Researcher: What surface does this 67-residue minibinder cover on its target, a STAS/SEC14 domain-containing protein from Chondromyces?

The target sequence: MFLIKVDRIRALVLCTLWGRIELDEMRRFDTEFGDALTCLQGRNIRINADFRGLKPVAPQIAEILRRRQEHALDCGATKIAEVADSEVLSLQLTRIARESGADRITRRFPTDLAARVWLLDDQA

The starting binder: QIDFEAAFESNDYEAQYFIDLVAYEIQEAIDAAEAAGDEESEETYRENQRGLIEFIKELQAEEEEQQ

The two are predicted to dock like this:
Amino acid sequence: MFLIKVDRIRALVLCTLWGRIELDEMRRFDTEFGDALTCLQGRNIRINADFRGLKPVAPQIAEILRRRQEHALDCGATKIAEVADSEVLSLQLTRIARESGADRITRRFPTDLAARVWLLDDQA
Amino acid sequence: QIDFEAAFESNDYEAQYFIDLVAYEIQEAIDAAEAAGDEESEETYRENQRGLIEFIKELQAEEEEQQ
């Protein structure tokens, strides 16, 4: 399952993925997330990705995440906060971020509060 | 017990693909065993998952040392 919200005032993308996400649903996420990035292109984009309750992802899902991280960098993203509670998923996310180059702007947190504090901190 | 290192060496381009697939399938097996109340199978799959976690951690630590 997924949910995407866009705060156009702050150029903030808030996404949540959870459960055992399958390719059909992930293709819908891919379209909506891509549209959000395109809408905010050139701004100081900050992304909060809440992955609590998300199961380890199949290879095709991982590839969609990798491509959209590259797309986020191309659109001007400066911070990506990931919230995760699965060790296997966190290891997958670490690799994905290295492959896309997004690792340089990504931090992972165990709680939404910690992620939000970092994400909205203008000093970092 | 799965021999992750042998699988990685035999197909290095697709090793990451197989790691993701195994991670996905092991979690499916854990969830199915848990739903069935099959505690013995669940523990076996969780042991496999712990082995996968350690293997991935070793790979990622080696990559950091090479930077």

Modeller: It covers nonpolar patches bordered by charges. Binder helix 2 lies along target P56 to P59, reaching R20, K55 and R95. Helix 3 covers target V88 and L91, between E87 and R98. Every structure and binding effect here is computed by a predictive model rather than measured.

Researcher: The first step is I19S, Y24F, A35E and Q60M. Y24 rests on target R20, V57 and A58 and hydrogen-bonds to E22. Q60 touches target T94 and bonds to L91's backbone. The others have no stable contact. Is this affinity-enhancing, affinity-reducing or neutral?

Modeller: Affinity-reducing, by prediction, so the start remains the running best. F24 keeps its packing and M60 lies against target L91 and T94, but both hydrogen bonds go, as does binder Q16's to target R95. Those losses may contribute, though no mutation is isolated.

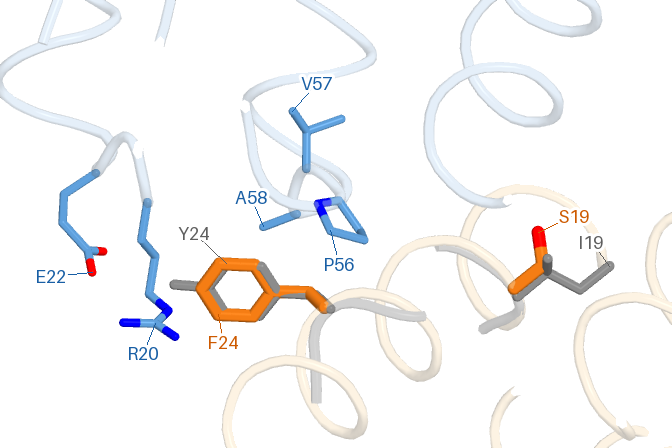
Y24F and I19S with target R20, E22 and P56 to A58, showing old side chains in gray, new ones in orange and target residues in blue. In every panel, a dashed line is a polar contact in that particular model; the description keeps to bonds found in a majority of the models.

Researcher: A6K and S10E in helix 1, with N11D in the following loop, replace residues without lasting target contacts. Do they make the binder less effective?

Modeller: No, it is predicted to be about equally effective, and the start stays. The new charges find no steady partner, probably because they sit away from the interface.

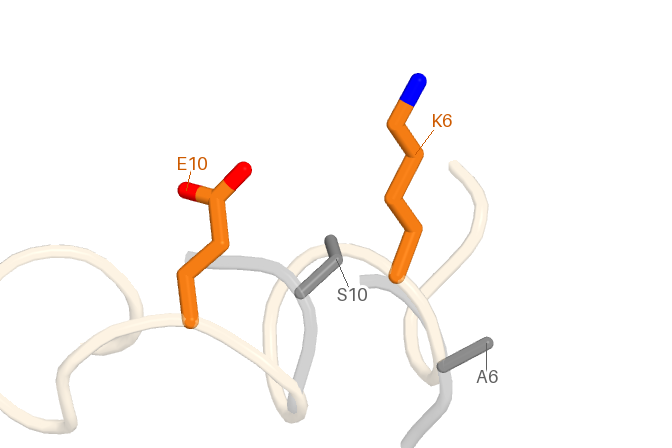
A6K and S10E, with the old binder laid onto the new pose and no target residue close enough to draw.

Researcher: Next come Q27W, E28Q, I56Y and E64W. Q27 touches target K55 and P56, and I56 touches target L91. E28 and E64 form salt bridges to target R20 and R98, respectively. Keep or toss?

Modeller: Toss; predicted binding worsens greatly, and the binder cannot be placed reliably. Removing two acids that face arginines while adding three bulky rings plausibly spoils both charge pairing and fit.

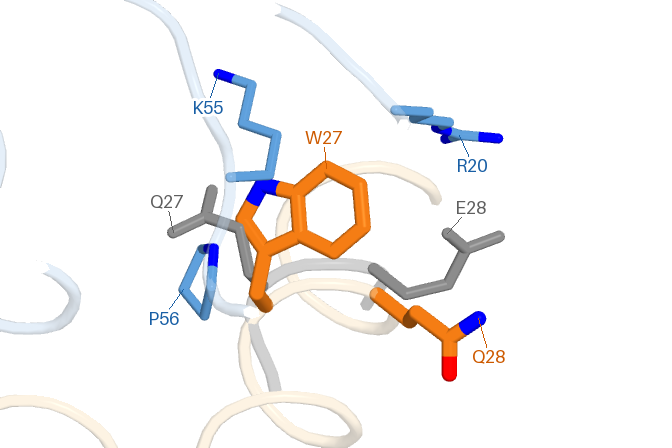
Q27W and E28Q with target R20, K55 and P56.

Researcher: Are Q16S and Y24W, both in helix 2, an upgrade over the running best? Q16 leans on and hydrogen-bonds to target R95, while Y24 meets target R20, E22, V57 and A58.

Modeller: Yes, a predicted upgrade, and both carry forward. S16 still touches target R95. W24 lies against target R20, E22, V57 and A58, with a backbone hydrogen bond to R20. The broader ring may cover this patch better, but the gain belongs to the pair.

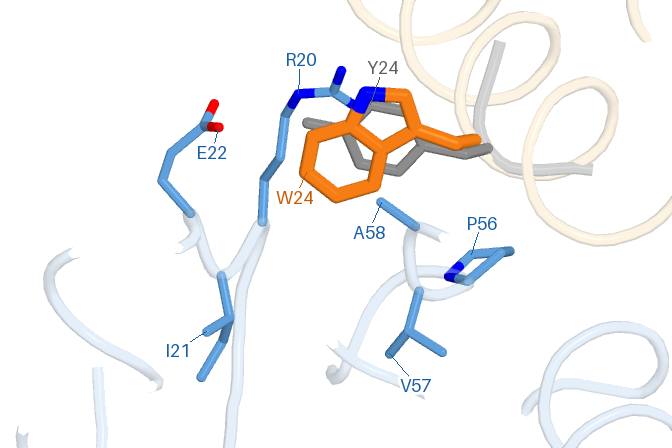
Y24W with target R20 to E22 and P56 to A58.

Researcher: How would Y17V and W24L change engagement? Y17 rests on target P59, and W24 spans the target's R20 and V57 loops.

Modeller: They weaken modelled engagement and are dropped. V17 still touches target P59, but L24 reaches only target V57 and A58. Binder A23 gains contact with target P56, and binder D31 a salt bridge to target R20. Those gains apparently fail to replace what the rings supply here.

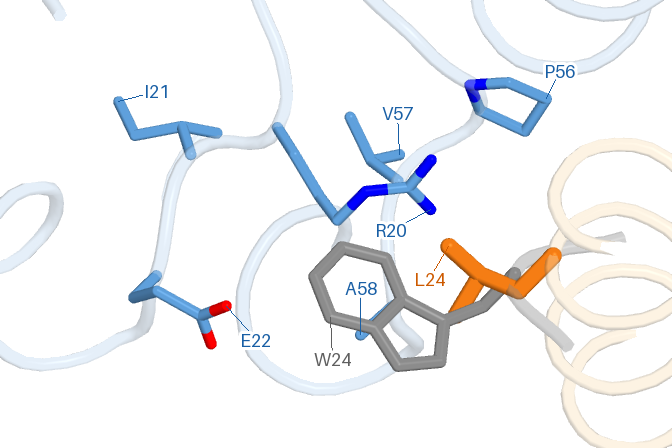
W24L with target R20 to E22 and P56 to A58.

Researcher: How would you classify L21A with I53A? L21 in helix 2 touches target P59, while I53 in helix 3 sits against target E87, V88 and L91.

Modeller: Strongly affinity-reducing in the prediction, with no dependable binding position. Alanine's lone methyl group probably leaves too little nonpolar packing, though either helix could be responsible.

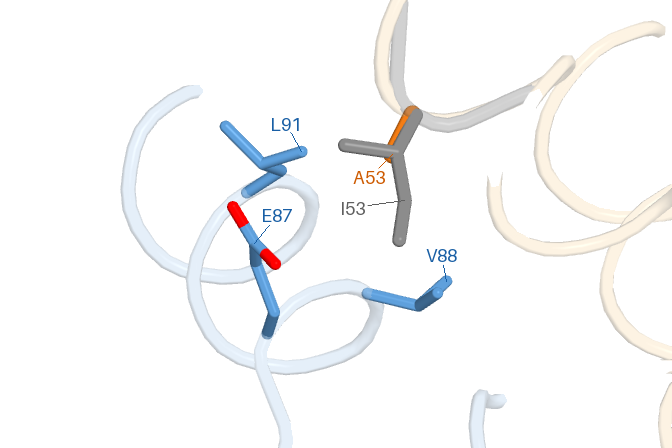
I53A, laid onto the earlier design's pose, with target E87, V88 and L91.

Researcher: Do W24F, Q27S and E64L make the binder less effective? W24 spans those two target loops, Q27 touches target K55 and P56, and E64 pairs with target R98.

Modeller: Yes, less effective as modelled. F24 loses target E22 and the backbone bond, and L64 has no steady partner. Target R20 gains hydrogen bonds from binder S27 and trades its salt bridge from binder E28 to D31. Losing the acid beside target R98 may be part of the cost.

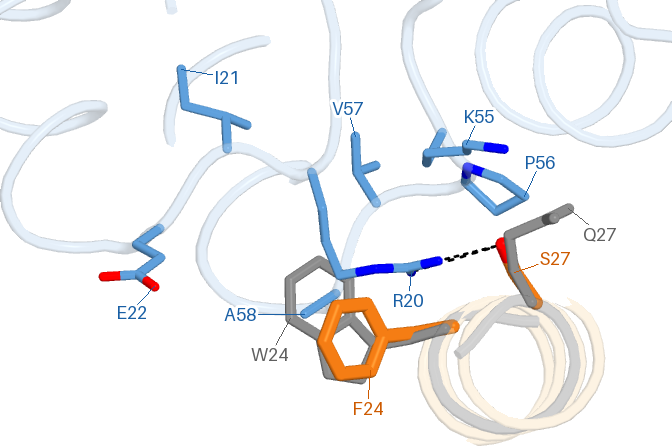
W24F and Q27S with target R20 to E22 and K55 to A58.

Researcher: I53L and E64Y alter helix 3 where it meets target E87, V88 and L91 and pairs with R98. Keep or toss?

Modeller: Toss; computed binding is far worse. Neither new residue holds a target contact. Leucine has isoleucine's size but branches differently, and tyrosine lacks the negative charge, so the helix may lose two anchors together.

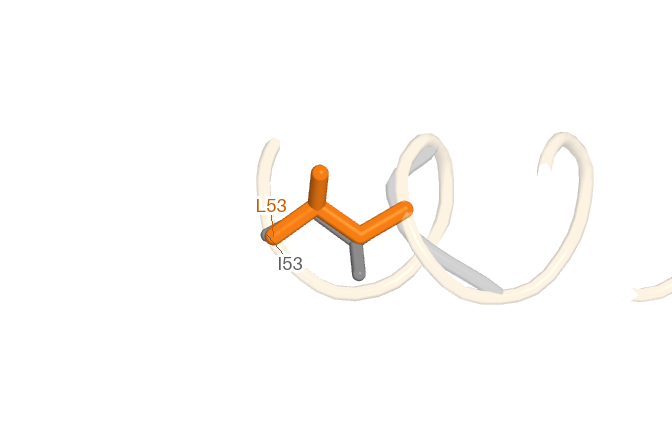
I53L, with the old binder laid onto the new pose and no target residue close enough to draw.

Researcher: Is A23F, E28D, K57H and E64S an upgrade? A23 grazes target P56, V88 and Q92. The others form salt bridges to target R20, E87 and R98, in that order.

Modeller: No, a large predicted downgrade, leaving the binder's placement uncertain. Phenylalanine may crowd a space suited to alanine, while histidine and serine are poor substitutes in charge pairs. D28 retains its charge, and its own effect is unclear.

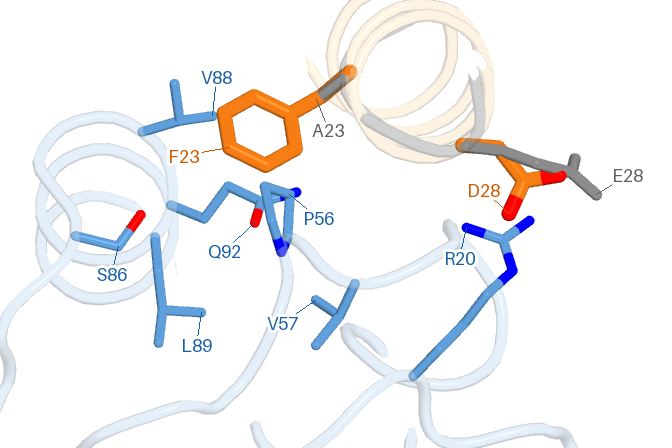
E28D and A23F, laid onto the earlier design's pose, with target R20, P56, V88 and Q92.

Researcher: How would E28I, D31N and I53L change engagement? E28 pairs with target R20, D31 with target K55, and I53 covers the patch around target V88.

Modeller: They sharply weaken predicted engagement. The binder sits differently, with I28 against target R95 and neither N31 nor L53 in stable contact. The two acids may help hold helix 2 in register, although I53L could also contribute.

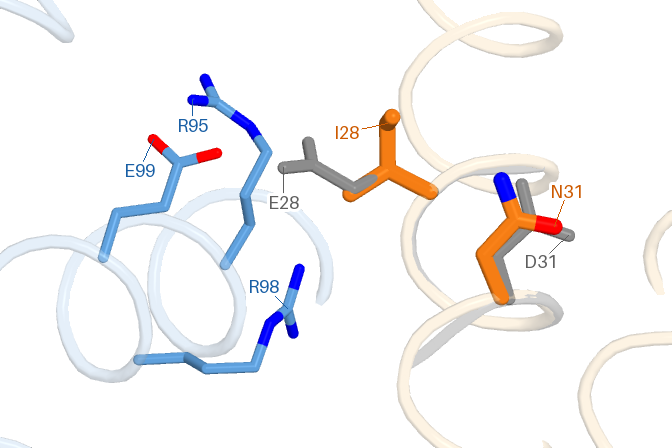
E28I and D31N, with the old binder laid onto the new pose, and target R95, R98 and E99.

Researcher: Classify Y17I, L21T and I53L. Y17 and L21 both rest on target P59, and I53 on target E87, V88 and L91.

Modeller: Affinity-reducing, as computed. I17 retains target P59, but T21 only brushes it. L53 loses target L91, and binder E64 loses its bridge to target R98. Thinner nonpolar packing on both helices is a likely cause.

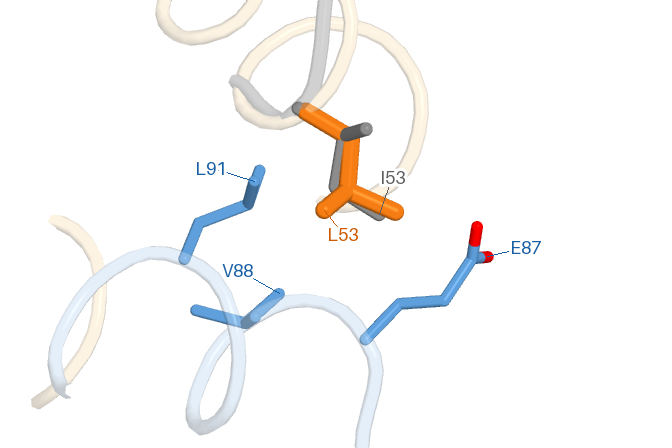
I53L with target E87, V88 and L91.

Researcher: Do E28K, K57F and Q60L make the binder less effective? E28 pairs with target R20 and K57 with target E87, while Q60 currently just skims target L91 and R98.

Modeller: Yes, it is expected to bind less well. K28 touches target R20 and F57 target L91, but both salt bridges vanish, and L60 hardly reaches target R98. Target R20 gains a bridge from binder D31 but loses its backbone bond with binder W24. Packing seems not to compensate for the lost charge matching.

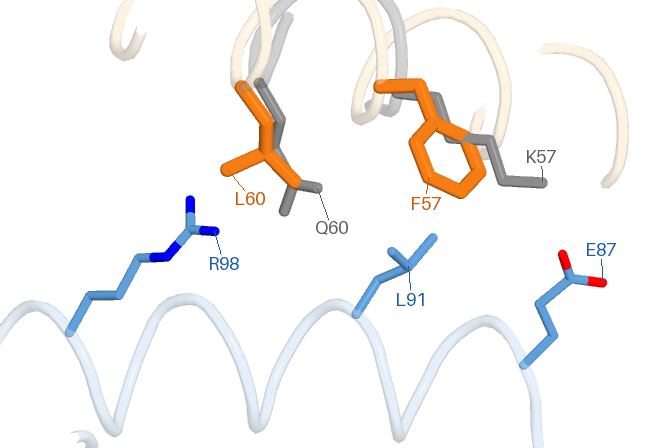
K57F and Q60L with target E87, L91 and R98.

Researcher: This step is D20E, L21F, E28H and I56A. D20 touches target P59, hydrogen-bonds to Q92 and pairs with R95. The others meet target P59, R20 and L91, respectively. Keep or toss?

Modeller: Toss; modelled binding falls steeply, and no trustworthy arrangement emerges. Glutamate preserves the charge, but its extra length may upset aspartate's polar network. Crowding from F21, the missing acid at 28 or reduced packing at 56 could matter as much.

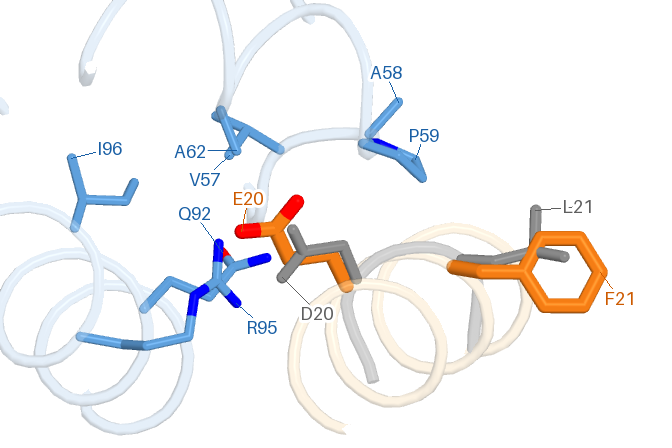
D20E and L21F, laid onto the earlier design's pose, with target P59, A62, Q92 and R95.

Researcher: Are A15S, W24V and E28D in helix 2 an upgrade? A15 has no steady contact, W24 covers target R20, E22, V57 and A58, and E28 pairs with target R20.

Modeller: Yes, the prediction is an upgrade, and all three join the running best. V24 fits against target P56, V57 and A58, D28 keeps the bridge to target R20, and S15 stays uninvolved. Compact valine and a shorter acid may seat the helix better together, so tryptophan's reach appears dispensable.

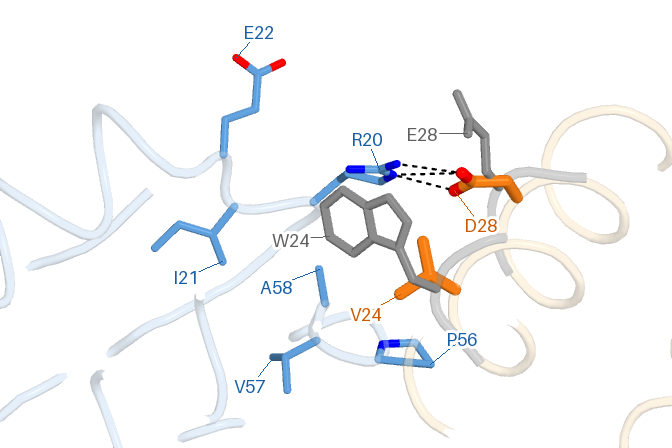
W24V and E28D with target R20 to E22 and P56 to A58.

Researcher: How would Q27T, D31E, Q60Y and E63M change engagement? Q27 touches target K55 and P56, D31 pairs with target K55, Q60 bonds to target L91's backbone, and E63 pairs with target R98.

Modeller: They weaken it in the model. E31 bridges target R20 and K55, and Y60 keeps the bond while covering target L91, T94 and R95. However, T27 loses target K55, M63 loses target R98, and binder V24 and D28 shed packing on target P56 and R20. Poorer seating of helix 2 may outweigh the additions.

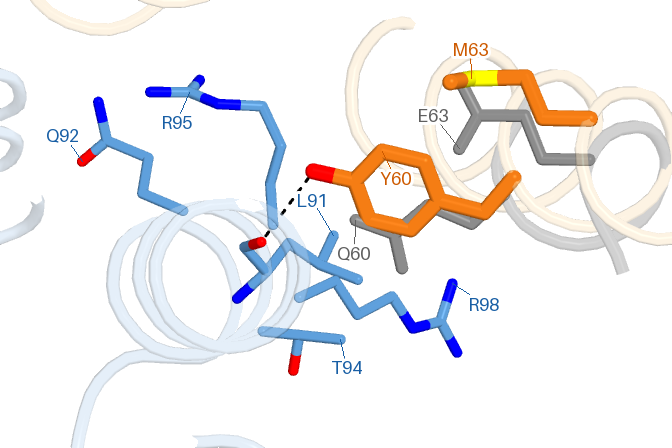
Q60Y and E63M with target L91, T94, R95 and R98.

Researcher: Classify D28A, K57W and Q60R. D28 pairs with target R20, K57 pairs with target E87 and touches L91, and Q60 bonds to that leucine's backbone.

Modeller: Predicted to be affinity-reducing. A28 scarcely reaches target R20, and binder V24 loses target P56. W57 keeps target L91 but swaps the E87 salt bridge for a hydrogen bond. R60 retains its bond and adds packing, yet sits near target R98. Lost charge pairs and repulsion between the arginines could explain it.

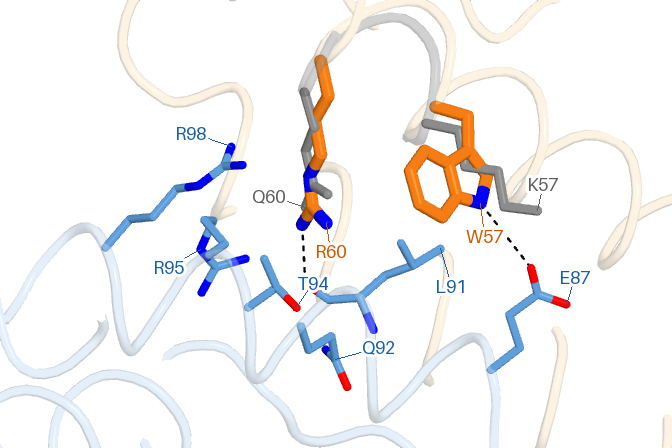
Q60R and K57W with target E87, L91, T94 and R98.

Researcher: Do D20W and I53H make the binder less effective? D20 engages target P59, Q92 and R95, and I53 target E87, V88 and L91.

Modeller: Yes, far less effective by prediction, with no convincing placement. Tryptophan cannot reproduce a small acid's salt bridge, and polar histidine probably suits the valine and leucine patch poorly.

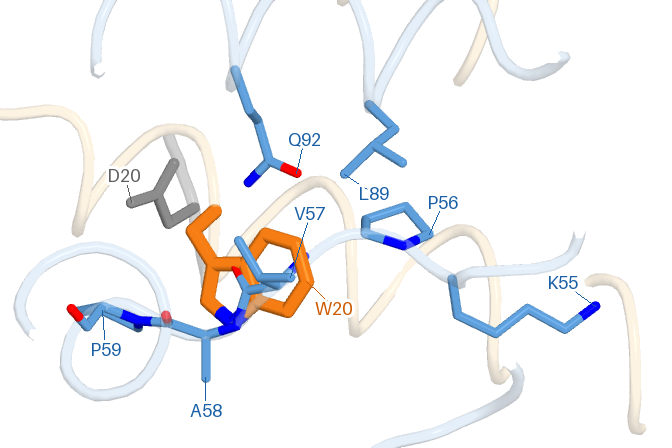
D20W, laid onto the earlier design's pose, with target K55 to P59, L89 and Q92.

Researcher: Consider N11S, E14P, Y17I and Q60M. Loop residues N11 and E14 have no stable contact, Y17 rests on target P59, and Q60 bonds to target L91's backbone. Keep or toss?

Modeller: Keep all four; predicted binding improves. I17 retains target P59, and M60 trades the bond for packing on target L91 and T94. Binder A23 gains target P56, while binder E63 loses its bridge to target R98. S11 and P14 stay off the target, though proline may stiffen the loop. Y17I and Q60M also occur in losing steps, so any benefit probably depends on the accompanying mutations.

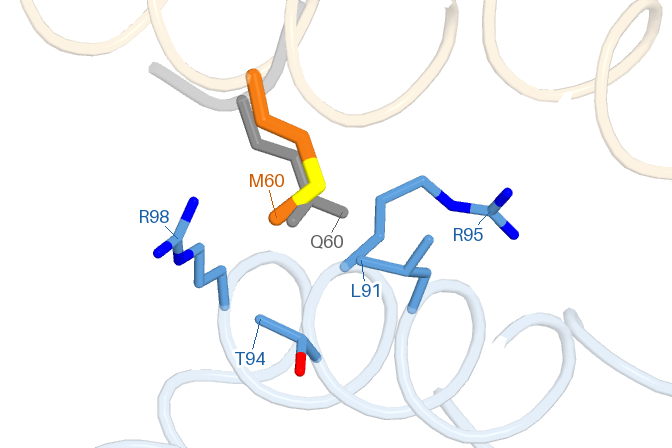
Q60M with target L91, T94, R95 and R98.

Researcher: Which design is best overall?

Modeller: That one, carrying N11S, E14P, A15S, Q16S, Y17I, Y24V, E28D and Q60M. It is predicted to bind far better than the start, with a confidently modelled interface.

Its sequence: QIDFEAAFESSDYPSSIFIDLVAVEIQDAIDAAEAAGDEESEETYRENQRGLIEFIKELMAEEEEQQ

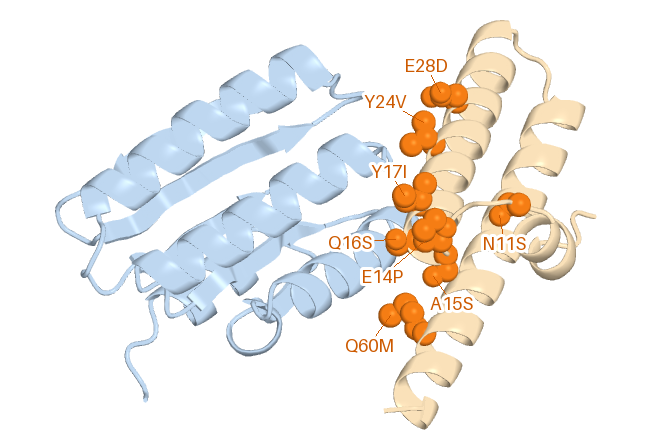
The final complex, with the target pale blue, the binder pale orange and side chains that differ from the start as orange spheres.

Researcher: What does this target want from a binder?

Modeller: The predictions favor close nonpolar packing bordered by matched charges, though grouped mutations make each preference an inference. On helix 2, they favor I17 and L21 against target P59, small A23 against target P56, and V24 across target P56 to A58. On helix 3, they favor branched I53 on target V88 and L91, with binder I56 and M60 also covering that leucine.

Among polar residues, they favor D20 for target Q92 and R95, S16 beside that arginine, and Q27 along target K55 and P56. Binder acids at 28, 31 and 64 match target R20, K55 and R98, and binder K57 matches target E87.

They disfavor combinations that remove those charges, replace binder D20, L21 or I53 even conservatively, put bulk at binder position 23, or bring positive charge beside target R98.